# A minibinder against the sulfurtransferase GlpE

The target is the thiosulfate sulfurtransferase GlpE from Flavobacteriales. Its site is a patch of strands bordered by helices and loops, where hydrophobic side chains lie beside accessible backbone groups.

Target sequence: MLKLFFYTLLVFLQSPFIQDVNKEEVENLLDKKILILDLRTEKEFMSGNIQGSFNLDFQKSEFIDNLENLDKNNEYMIYCMSGNRSRKASLIMKSLGFKVIYHYKNGYKDWIKD

Starting binder, 83 residues: MSSEAARRIRELIDRRGEGALAFVLQQQRDMLRRARRRARRSSSGRRAYASLVKSLRQALARQFPGFSDAELDEFIDDLIAED

Computed backbone of the complex, before any changes:
């Protein structure tokens, strides 16, 4: 009982969370005032991106430093091409204390599919 | 030569404490400057630059719904003109 209470408290008070979102949910997020981060390379971003996203390249050496310049209390949506880079980034952001992370795990590949 | 709209948007970013937005705009500034240079040399570069500007305008419209596309474009021009 005490261990369960402690775990429950940690989840509600300390833990940021990652929420996977599908394409329709992304479309609803576009109506909100949240920052959408495209974690792909600059070349990928310039070839096409989700409208209103900002490029923050996961593979650059300064990626962690760039995250430290973001307000961790804001809500963010993150994506890459197919989910691999953005899954890793979501775990890093969670460990850094980002409160709310929407992860478009199917990525830009899914966005452009129709 | 900063427009009134560009000055208003900068003031809103500062006043609202939008440090995250300000930071991501600064990160994209160098990308926008590089794309503008490529646009001078090729039609594919011009299309890429136009697409990038359109995407940024739409991001700014979400953040600043009271500004027209022309006003947002003035801000974008101001953002990438600073050397």
């Amino acid at each position: 009982m005490l261990k369960l209470f402690f775990y429950t408290l940690l989840v509600f008070l300390q833990s940021p969370f990652i929420q996977d979102v599908n394409k329709e949910e992304v479309e609803n997020l576009l109506d909100k005032k949240i920052l959408i981060l495209d974690l792909r390379t600059e070349k990928e971003f310039m070839s096409g991106n989700i409208q209103g996203s900002f490029n923050l390249d996961f593979q650059k050496s300064e990626f962690i430093d760039n995250l430290e310049n973001l307000d961790k209390n804001n809500e963010y949506m993150i994506y890459c091409m197919s989910g691999n880079r953005s899954r890793k980034a979501s775990l890093i952001m969670k460990s850094l204390g980002f409160k709310v992370i929407y992860h478009y795990k199917n990525g830009y590949k899914d966005w452009i599919k129709d | 030569m900063s427009s009134e709209a560009a000055r208003r948007i900068r003031e809103l970013i500062d006043r609202r404490g939008e440090g995250a937005l300000a930071f991501v705009l600064q990160q994209q500034r160098d990308m926008l400057r590089r794309a503008r240079r490529r646009a001078r040399r090729s039609s594919s570069g011009r299309r890429a630059y136009a697409s990038l500007v359109k995407s940024l305008r739409q991001a700014l419209a979400r953040q600043f719904p009271g500004f027209s596309d022309a006003e947002l474009d003035e801000f974008i021009d101001d953002l990438i003109a600073e050397d």

All structures and effects here come from computational prediction, with nothing measured.

The binder meets the site mainly with helices 2 and 3. Its L21, V24, L25, Q28 and A59 surround target F54. Binder M31 lies against the target helix carrying E42, F45 and M46, while binder R62 hydrogen-bonds to the backbone of target L30, K32, I34 and G52. Each step changes the working design, meaning the best binder so far, and is compared with it.

## Helix 2 and its neighbours

Step 1 makes R16M, F23Y and M31K. If the binder takes on these changes, its engagement with the target will likely be greatly impaired. On helix 1, M16 removes a positive charge from beside target K33, and on helix 2, Y23 adds a hydrogen bond to target N66. K31 hydrogen-bonds to target N55 but gives up the methionine's packing against target F45 and M46. That hydrophobic loss may outweigh the polar gains, though no change is isolated.

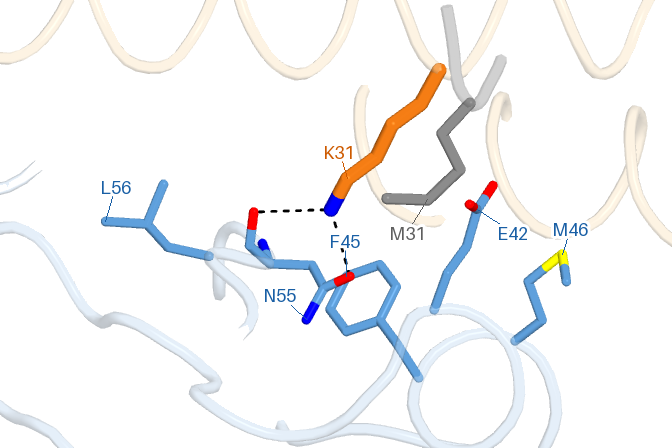
M31K beside target E42, F45, M46 and N55, with the old side chain gray, the new one orange and target residues blue. Throughout, dashed lines are the polar contacts of just the one model drawn; a bond that most other predictions lack is treated as absent in the text.

Step 2, R16Y, Q28V and L56Y against the working design: predicted far worse. Binder Q28 originally rests on target F54, and L56 on helix 3 grazes the same ring. The variant cannot be placed reliably, so disruption around F54 is only a guess.

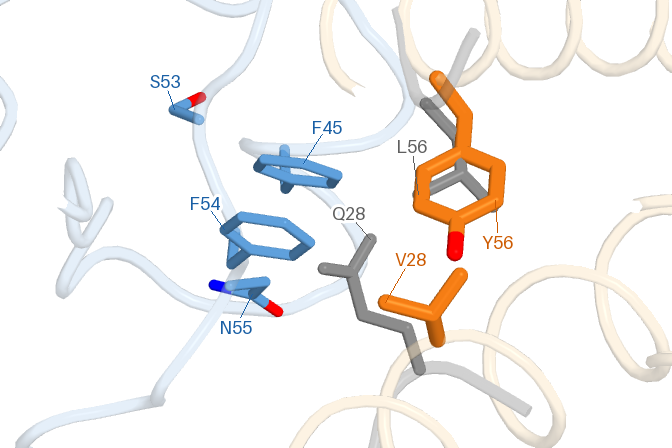
Q28V and L56Y laid onto the earlier design's pose, near target F45, S53, F54 and N55.

Step 3 makes Q27K, after which the predicted affinity is higher. The glutamine on helix 2 only brushes target L56, and the lysine brushes target L56 and N66, while binder Q28 eases away from target F54. These contacts do not explain the gain. Q27K enters the working design.

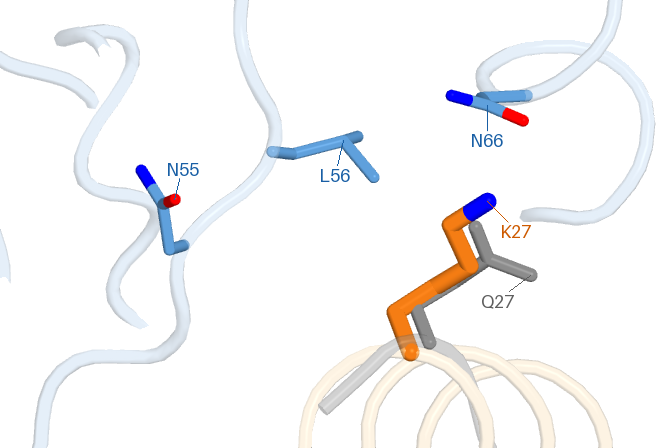
Q27K near target N55, L56 and N66.

Step 4 makes F23L, which is expected to weaken engagement greatly. Leucine keeps the ring's contacts with target N66 and N69 and adds target L70. Elsewhere, binder Q28 replaces L25 against target F54, and binder R62 loses its hydrogen bond to target G52. The flat ring may seat the helix in a way that a branched side chain cannot.

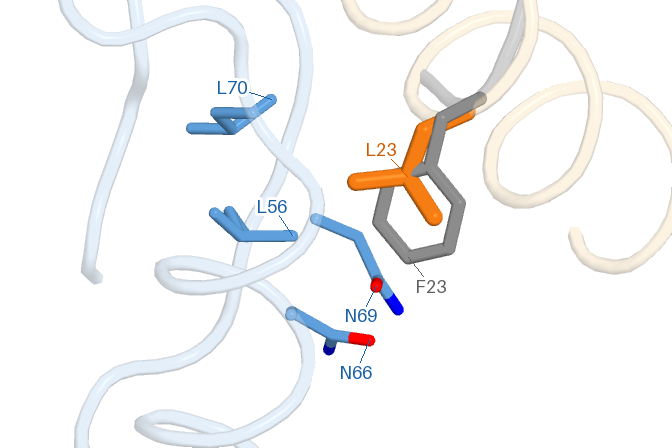
F23L beside target L56, N66, N69 and L70.

Step 5, Q28L against the working design: computed to be far worse. The glutamine has only glancing contact with target F45, F54 and N55, yet the leucine variant has no dependable pose. A polar amide may suit this spot, but there are no new contacts to confirm it.

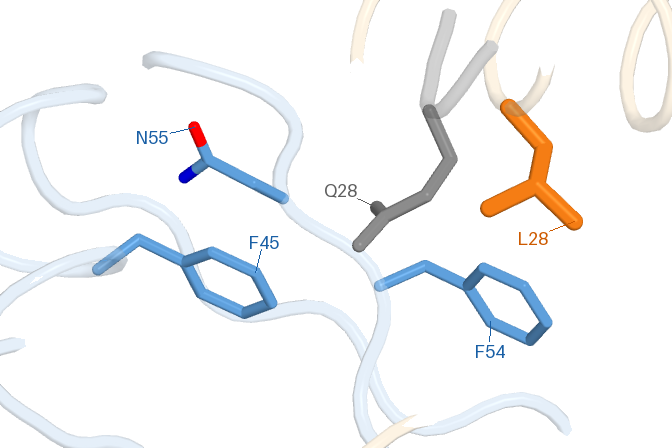
Q28L laid onto the earlier design's pose, near target F45, F54 and N55.

## The edge around target L70

Step 6 makes A20N and A59T, after which the modelled affinity is much lower. On helix 2, A20 touches target L70, whereas N20 also reaches target L35 and hydrogen-bonds to target Y76 and the D71 backbone. On helix 3, T59 keeps the alanine's contacts with target G52 and F54 and adds a hydrogen bond to the G52 backbone. Binder R62 and Q63 lose contacts with target I36 and K33, respectively, so the larger residues may be shifting their neighbours.

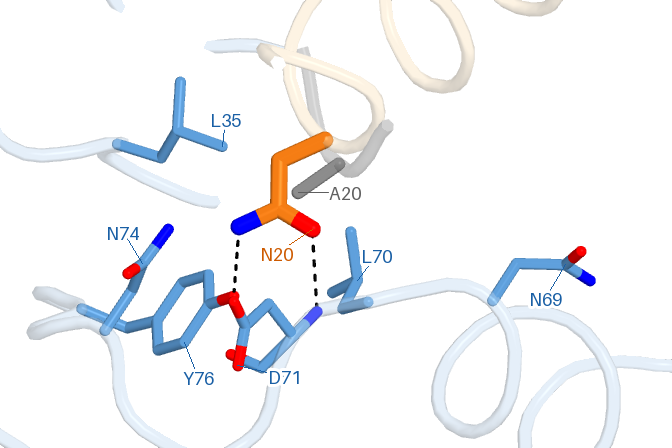
A20N among target L35, L70, D71, N74 and Y76.

Step 7 pairs A20D with the reversion K27Q. If the binder takes on both, its engagement will likely be impaired. D20 adds hydrogen bonds to target N74, Y76 and the D71 backbone, while Q27, like the lysine, only skims the target. Undoing step 3 could account for the loss, as could the cost of partly burying a carboxylate.

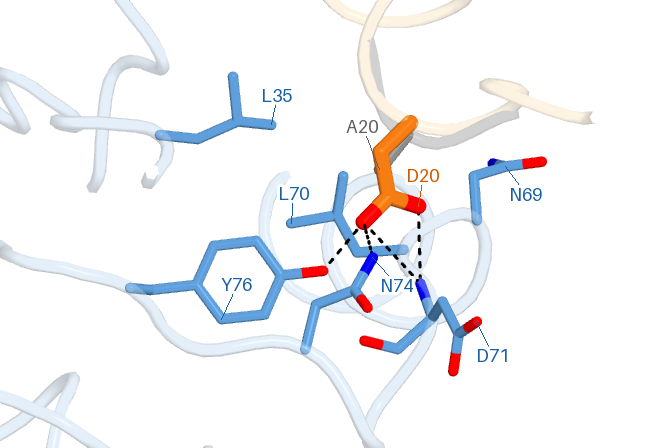
A20D among target L35, L70, D71, N74 and Y76.

Step 8, F23R against the working design: predicted far worse. The ring that lies on target N66 and N69 gives way to a flexible, charged chain, and no trustworthy pose emerges. As with leucine, the likely loss is the close fit of phenylalanine.

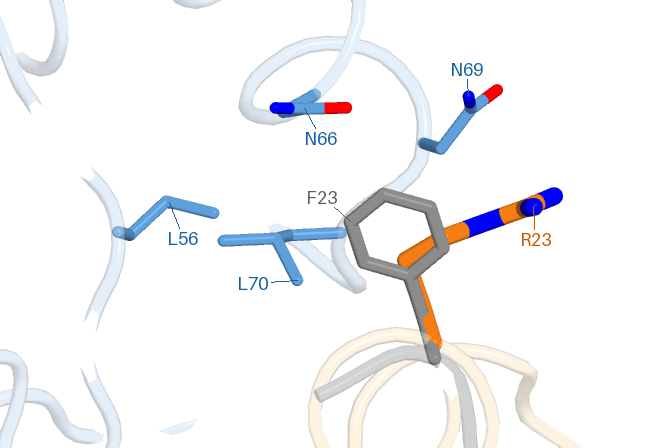
F23R with target L56, N66, N69 and L70.

Step 9 makes A20S and Q63F, after which the predicted affinity is higher. S20 stays on target L70 and hydrogen-bonds to target N74, Y76 and the D71 backbone, as aspartate does, but with a small neutral group. On helix 3, F63 trades the glutamine's hydrogen bond to the target K33 backbone for packing across target K33, I34 and L35. Binder E18 also gains a salt bridge to K33. Either change could supply the benefit, and both are carried forward.

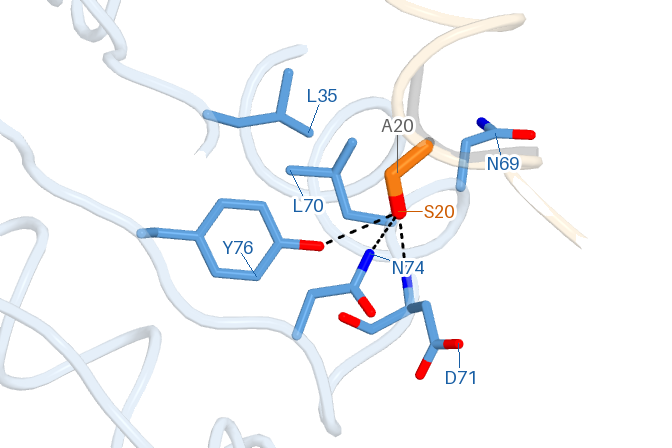
A20S beside target L70, D71, N74 and Y76.

## Outside the contact face

Step 10 makes A6G, R41Q and D73L. With these, engagement will likely be preserved. The positions sit on helices 1, 2 and 4, and none has lasting contact with the target before or after. The working design stays as it is.

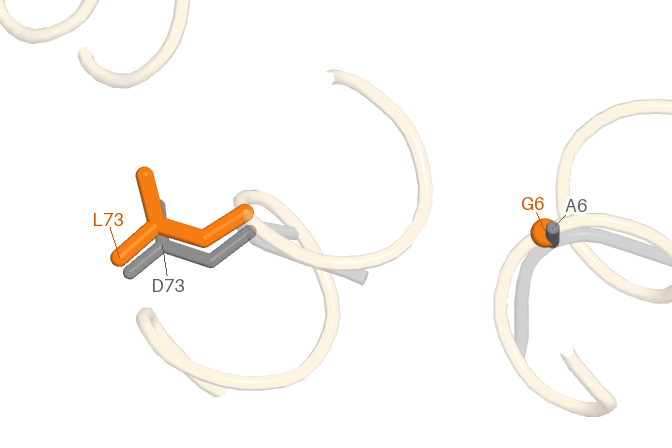
A6G and D73L, with no target residue close enough to draw.

Step 11, R41Q alone against the working design: predicted about equivalent. Neither side chain holds a target contact, so this charge appears unimportant to the interface. The change is not kept.

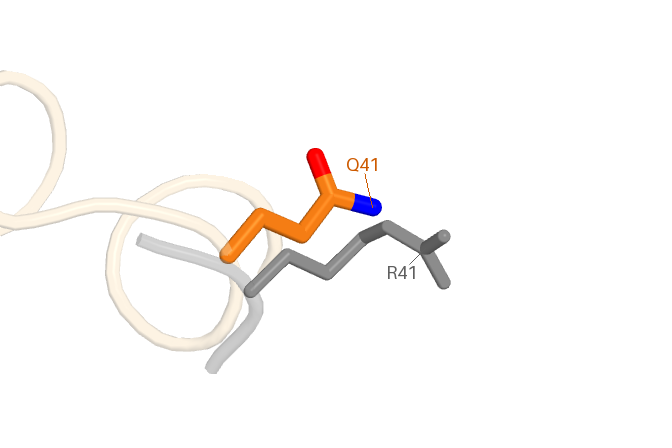
R41Q, with no target residue close enough to draw.

## Target F54 and its surroundings

Step 12 makes E18N, V24I and A59V, after which the computed affinity is lower. In the binder loop, N18 loses the salt bridge to target K33. I24 stays on target F54 and adds target L70, while V59 retains target G52 and F54. Binder R62 swaps a backbone hydrogen bond from target G52 to L30. Both the lost charge and the extra bulk around F54 are plausible causes.

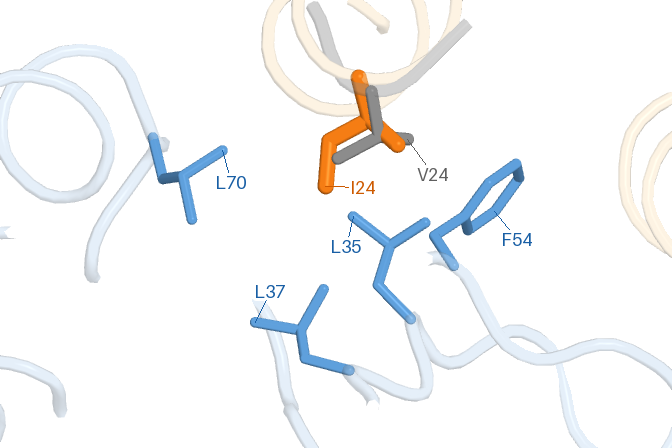
V24I near target L35, L37, F54 and L70.

Step 13 makes F23D, which will likely impair engagement severely. The short aspartate loses the packing against target N66 and N69 and merely grazes target N69 and L70. Leucine, arginine and aspartate each fare badly here alone, which suggests that the broad aromatic face matters even against polar neighbours.

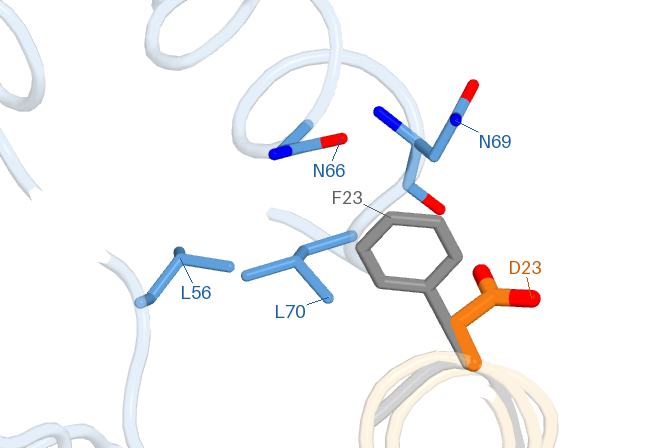
F23D with target L56, N66, N69 and L70.

Step 14, E18D, A59R and F63R against the working design: predicted far worse. D18 keeps the charge but loses the salt bridge, perhaps for lack of reach. R63 retains target K33, a like charge, and lets go of target I34 and L35. R59 reaches target I36 and hydrogen-bonds to the target G52 backbone, while binder R62 loses its bonds to target K32, I34 and G52. The new arginine at 59 may be displacing R62, though the three effects cannot be separated.

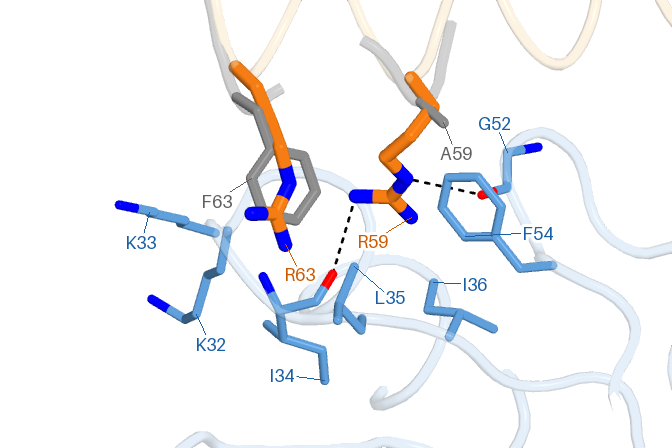
A59R and F63R near target K32, K33, I34, L35, I36, G52 and F54.

Step 15 makes E18G, after which the expected affinity is lower. The salt bridge to target K33 disappears, and binder L21 comes off target F54. This lone change supports a role for the glutamate, although glycine may also loosen the loop leading into helix 2.

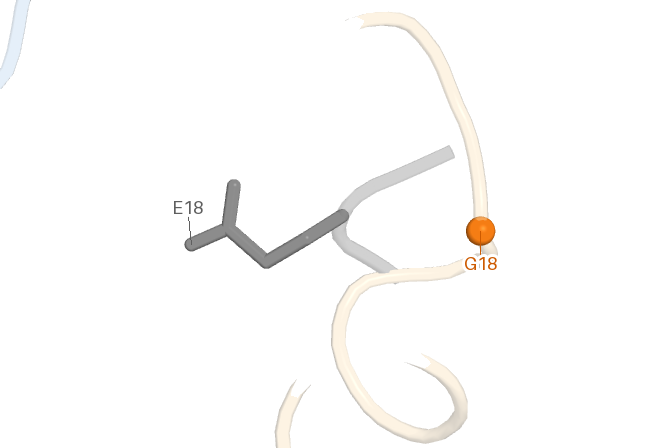
E18G with the old binder laid onto the new pose and no target residue close enough to draw.

Step 16 makes K27W. If the binder takes it on, engagement will likely be weaker. Where lysine just brushes target N66, tryptophan spreads over target L56, K60, E62 and N66 and hydrogen-bonds to the target N55 backbone. The added contacts leave the decline unexplained.

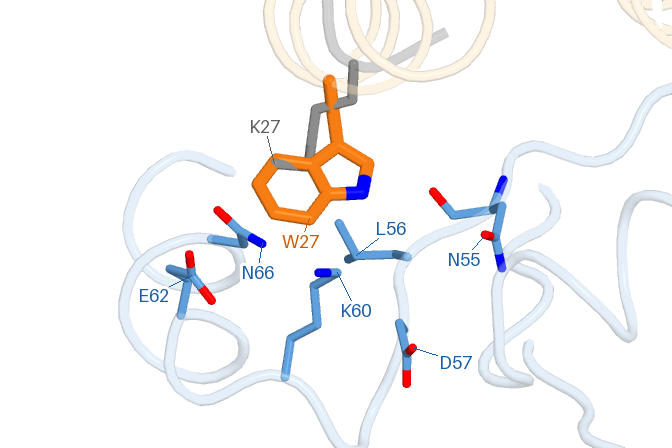
K27W beside target N55, L56, K60, E62 and N66.

Step 17, L21G and R34K against the working design: computed to be far worse. K34 keeps the salt bridge to target E42, but G21 loses the leucine's contact with target F54. Binder L56 also leaves F54, and binder E18 and S55 lose their links to target K33 and G52. Glycine is the likelier cause, since it removes hydrophobic surface and tends to destabilize helices, but it is not tested alone.

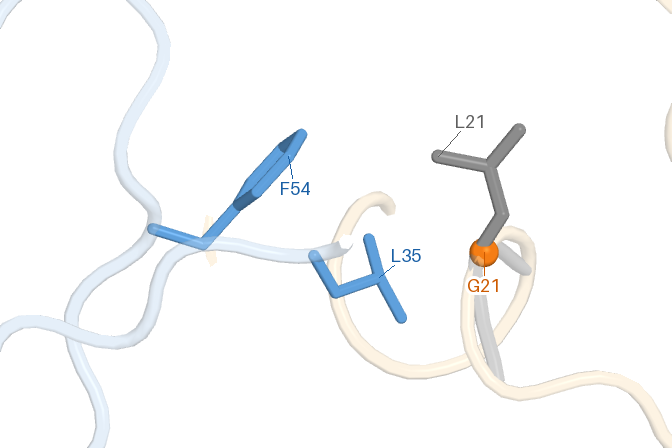
L21G near target L35 and F54.

## The flanks at target L70 and M46

Step 18 makes S20F, after which the predicted affinity is about the same. The serine's hydrogen bonds give way to ring packing against target L70, D71 and N74. Binder V24 gains target L35 as binder L21 leaves target F54. The new packing seems to offset the losses, and S20 stays in the working design.

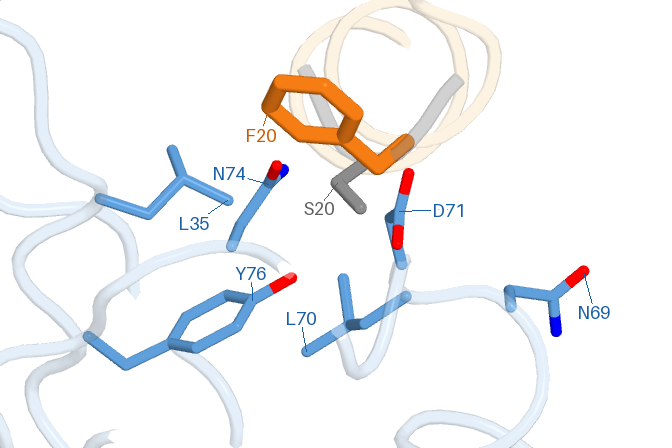
S20F beside target L70, D71, N74 and Y76.

Step 19 makes L52G, S55A and D73L. With these, engagement will likely be enhanced. On helix 3, glycine gives up the leucine's packing against target F45 and M46, and A55 exchanges a hydrogen bond to the target G52 backbone for contact with F45. Binder A35 and A48 now meet target M46, and binder S51 hydrogen-bonds to its backbone. Smaller side chains may let the helices settle closer. Position 73 still has no stable target contact, but none of the three is isolated, and all are kept.

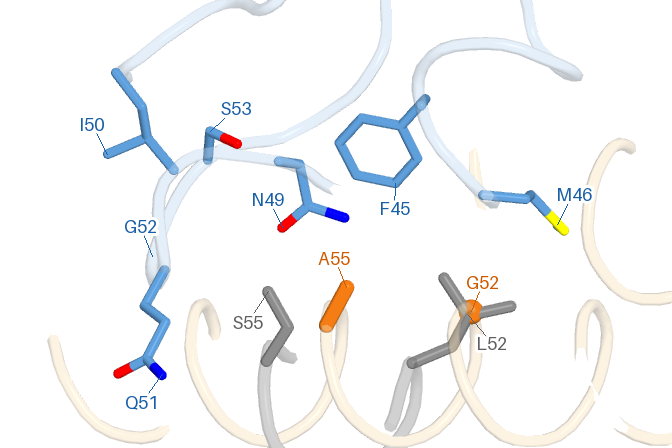
Binder changes S55A and L52G near target F45, M46, N49 and G52.

## What the target asks of a binder

The best design is that of step 19, carrying A20S, Q27K, L52G, S55A, Q63F and D73L. It is predicted to be far better than the start, and its interface is modelled with confidence.

Final binder: MSSEAARRIRELIDRRGEGSLAFVLQKQRDMLRRARRRARRSSSGRRAYASGVKALRQALARFFPGFSDAELLEFIDDLIAED

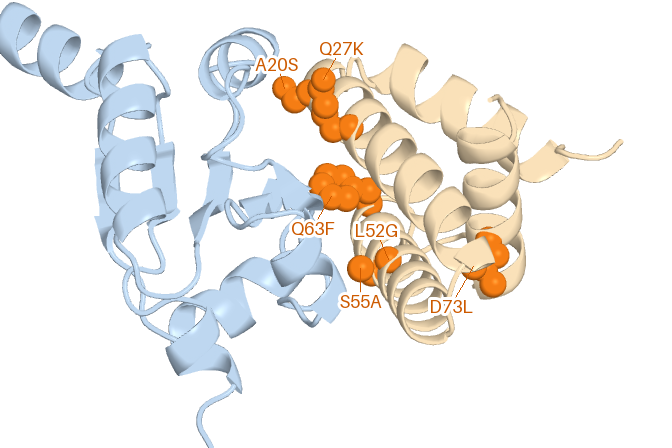
The whole final complex, with the target pale blue, the binder pale orange and side chains that differ from the start as orange spheres.

The predictions favor a largely hydrophobic cradle for target F54, built from binder L21, V24, L56, A59 and F63, with Q28 both touching the ring and hydrogen-bonding to the target N55 backbone. Against target F45 and M46, they favor binder M31 with small residues at 35, 48, 52 and 55, while binder R34 and R38 pair with target E42.

On the other flank, they favor phenylalanine at binder position 23 and lysine at 27. Position 20 accepts either a hydrogen-bonding serine or a packing phenylalanine. Binder R62 ties into the target backbone, and F63 covers target K33 to L35. Glutamate is preferred at 18, although its salt bridge is not among the final model's contacts.

The predictions argue against replacing binder F23, and against leucine at 28, tryptophan at 27 or glycine at 18. More tentatively, since these changes come in groups, they discourage enlarging A59, putting a charge at 31 or 63, and stripping away L21. Extra contacts alone are a poor guide here, and the predictions appear to favor side chains that fit without displacing their neighbours.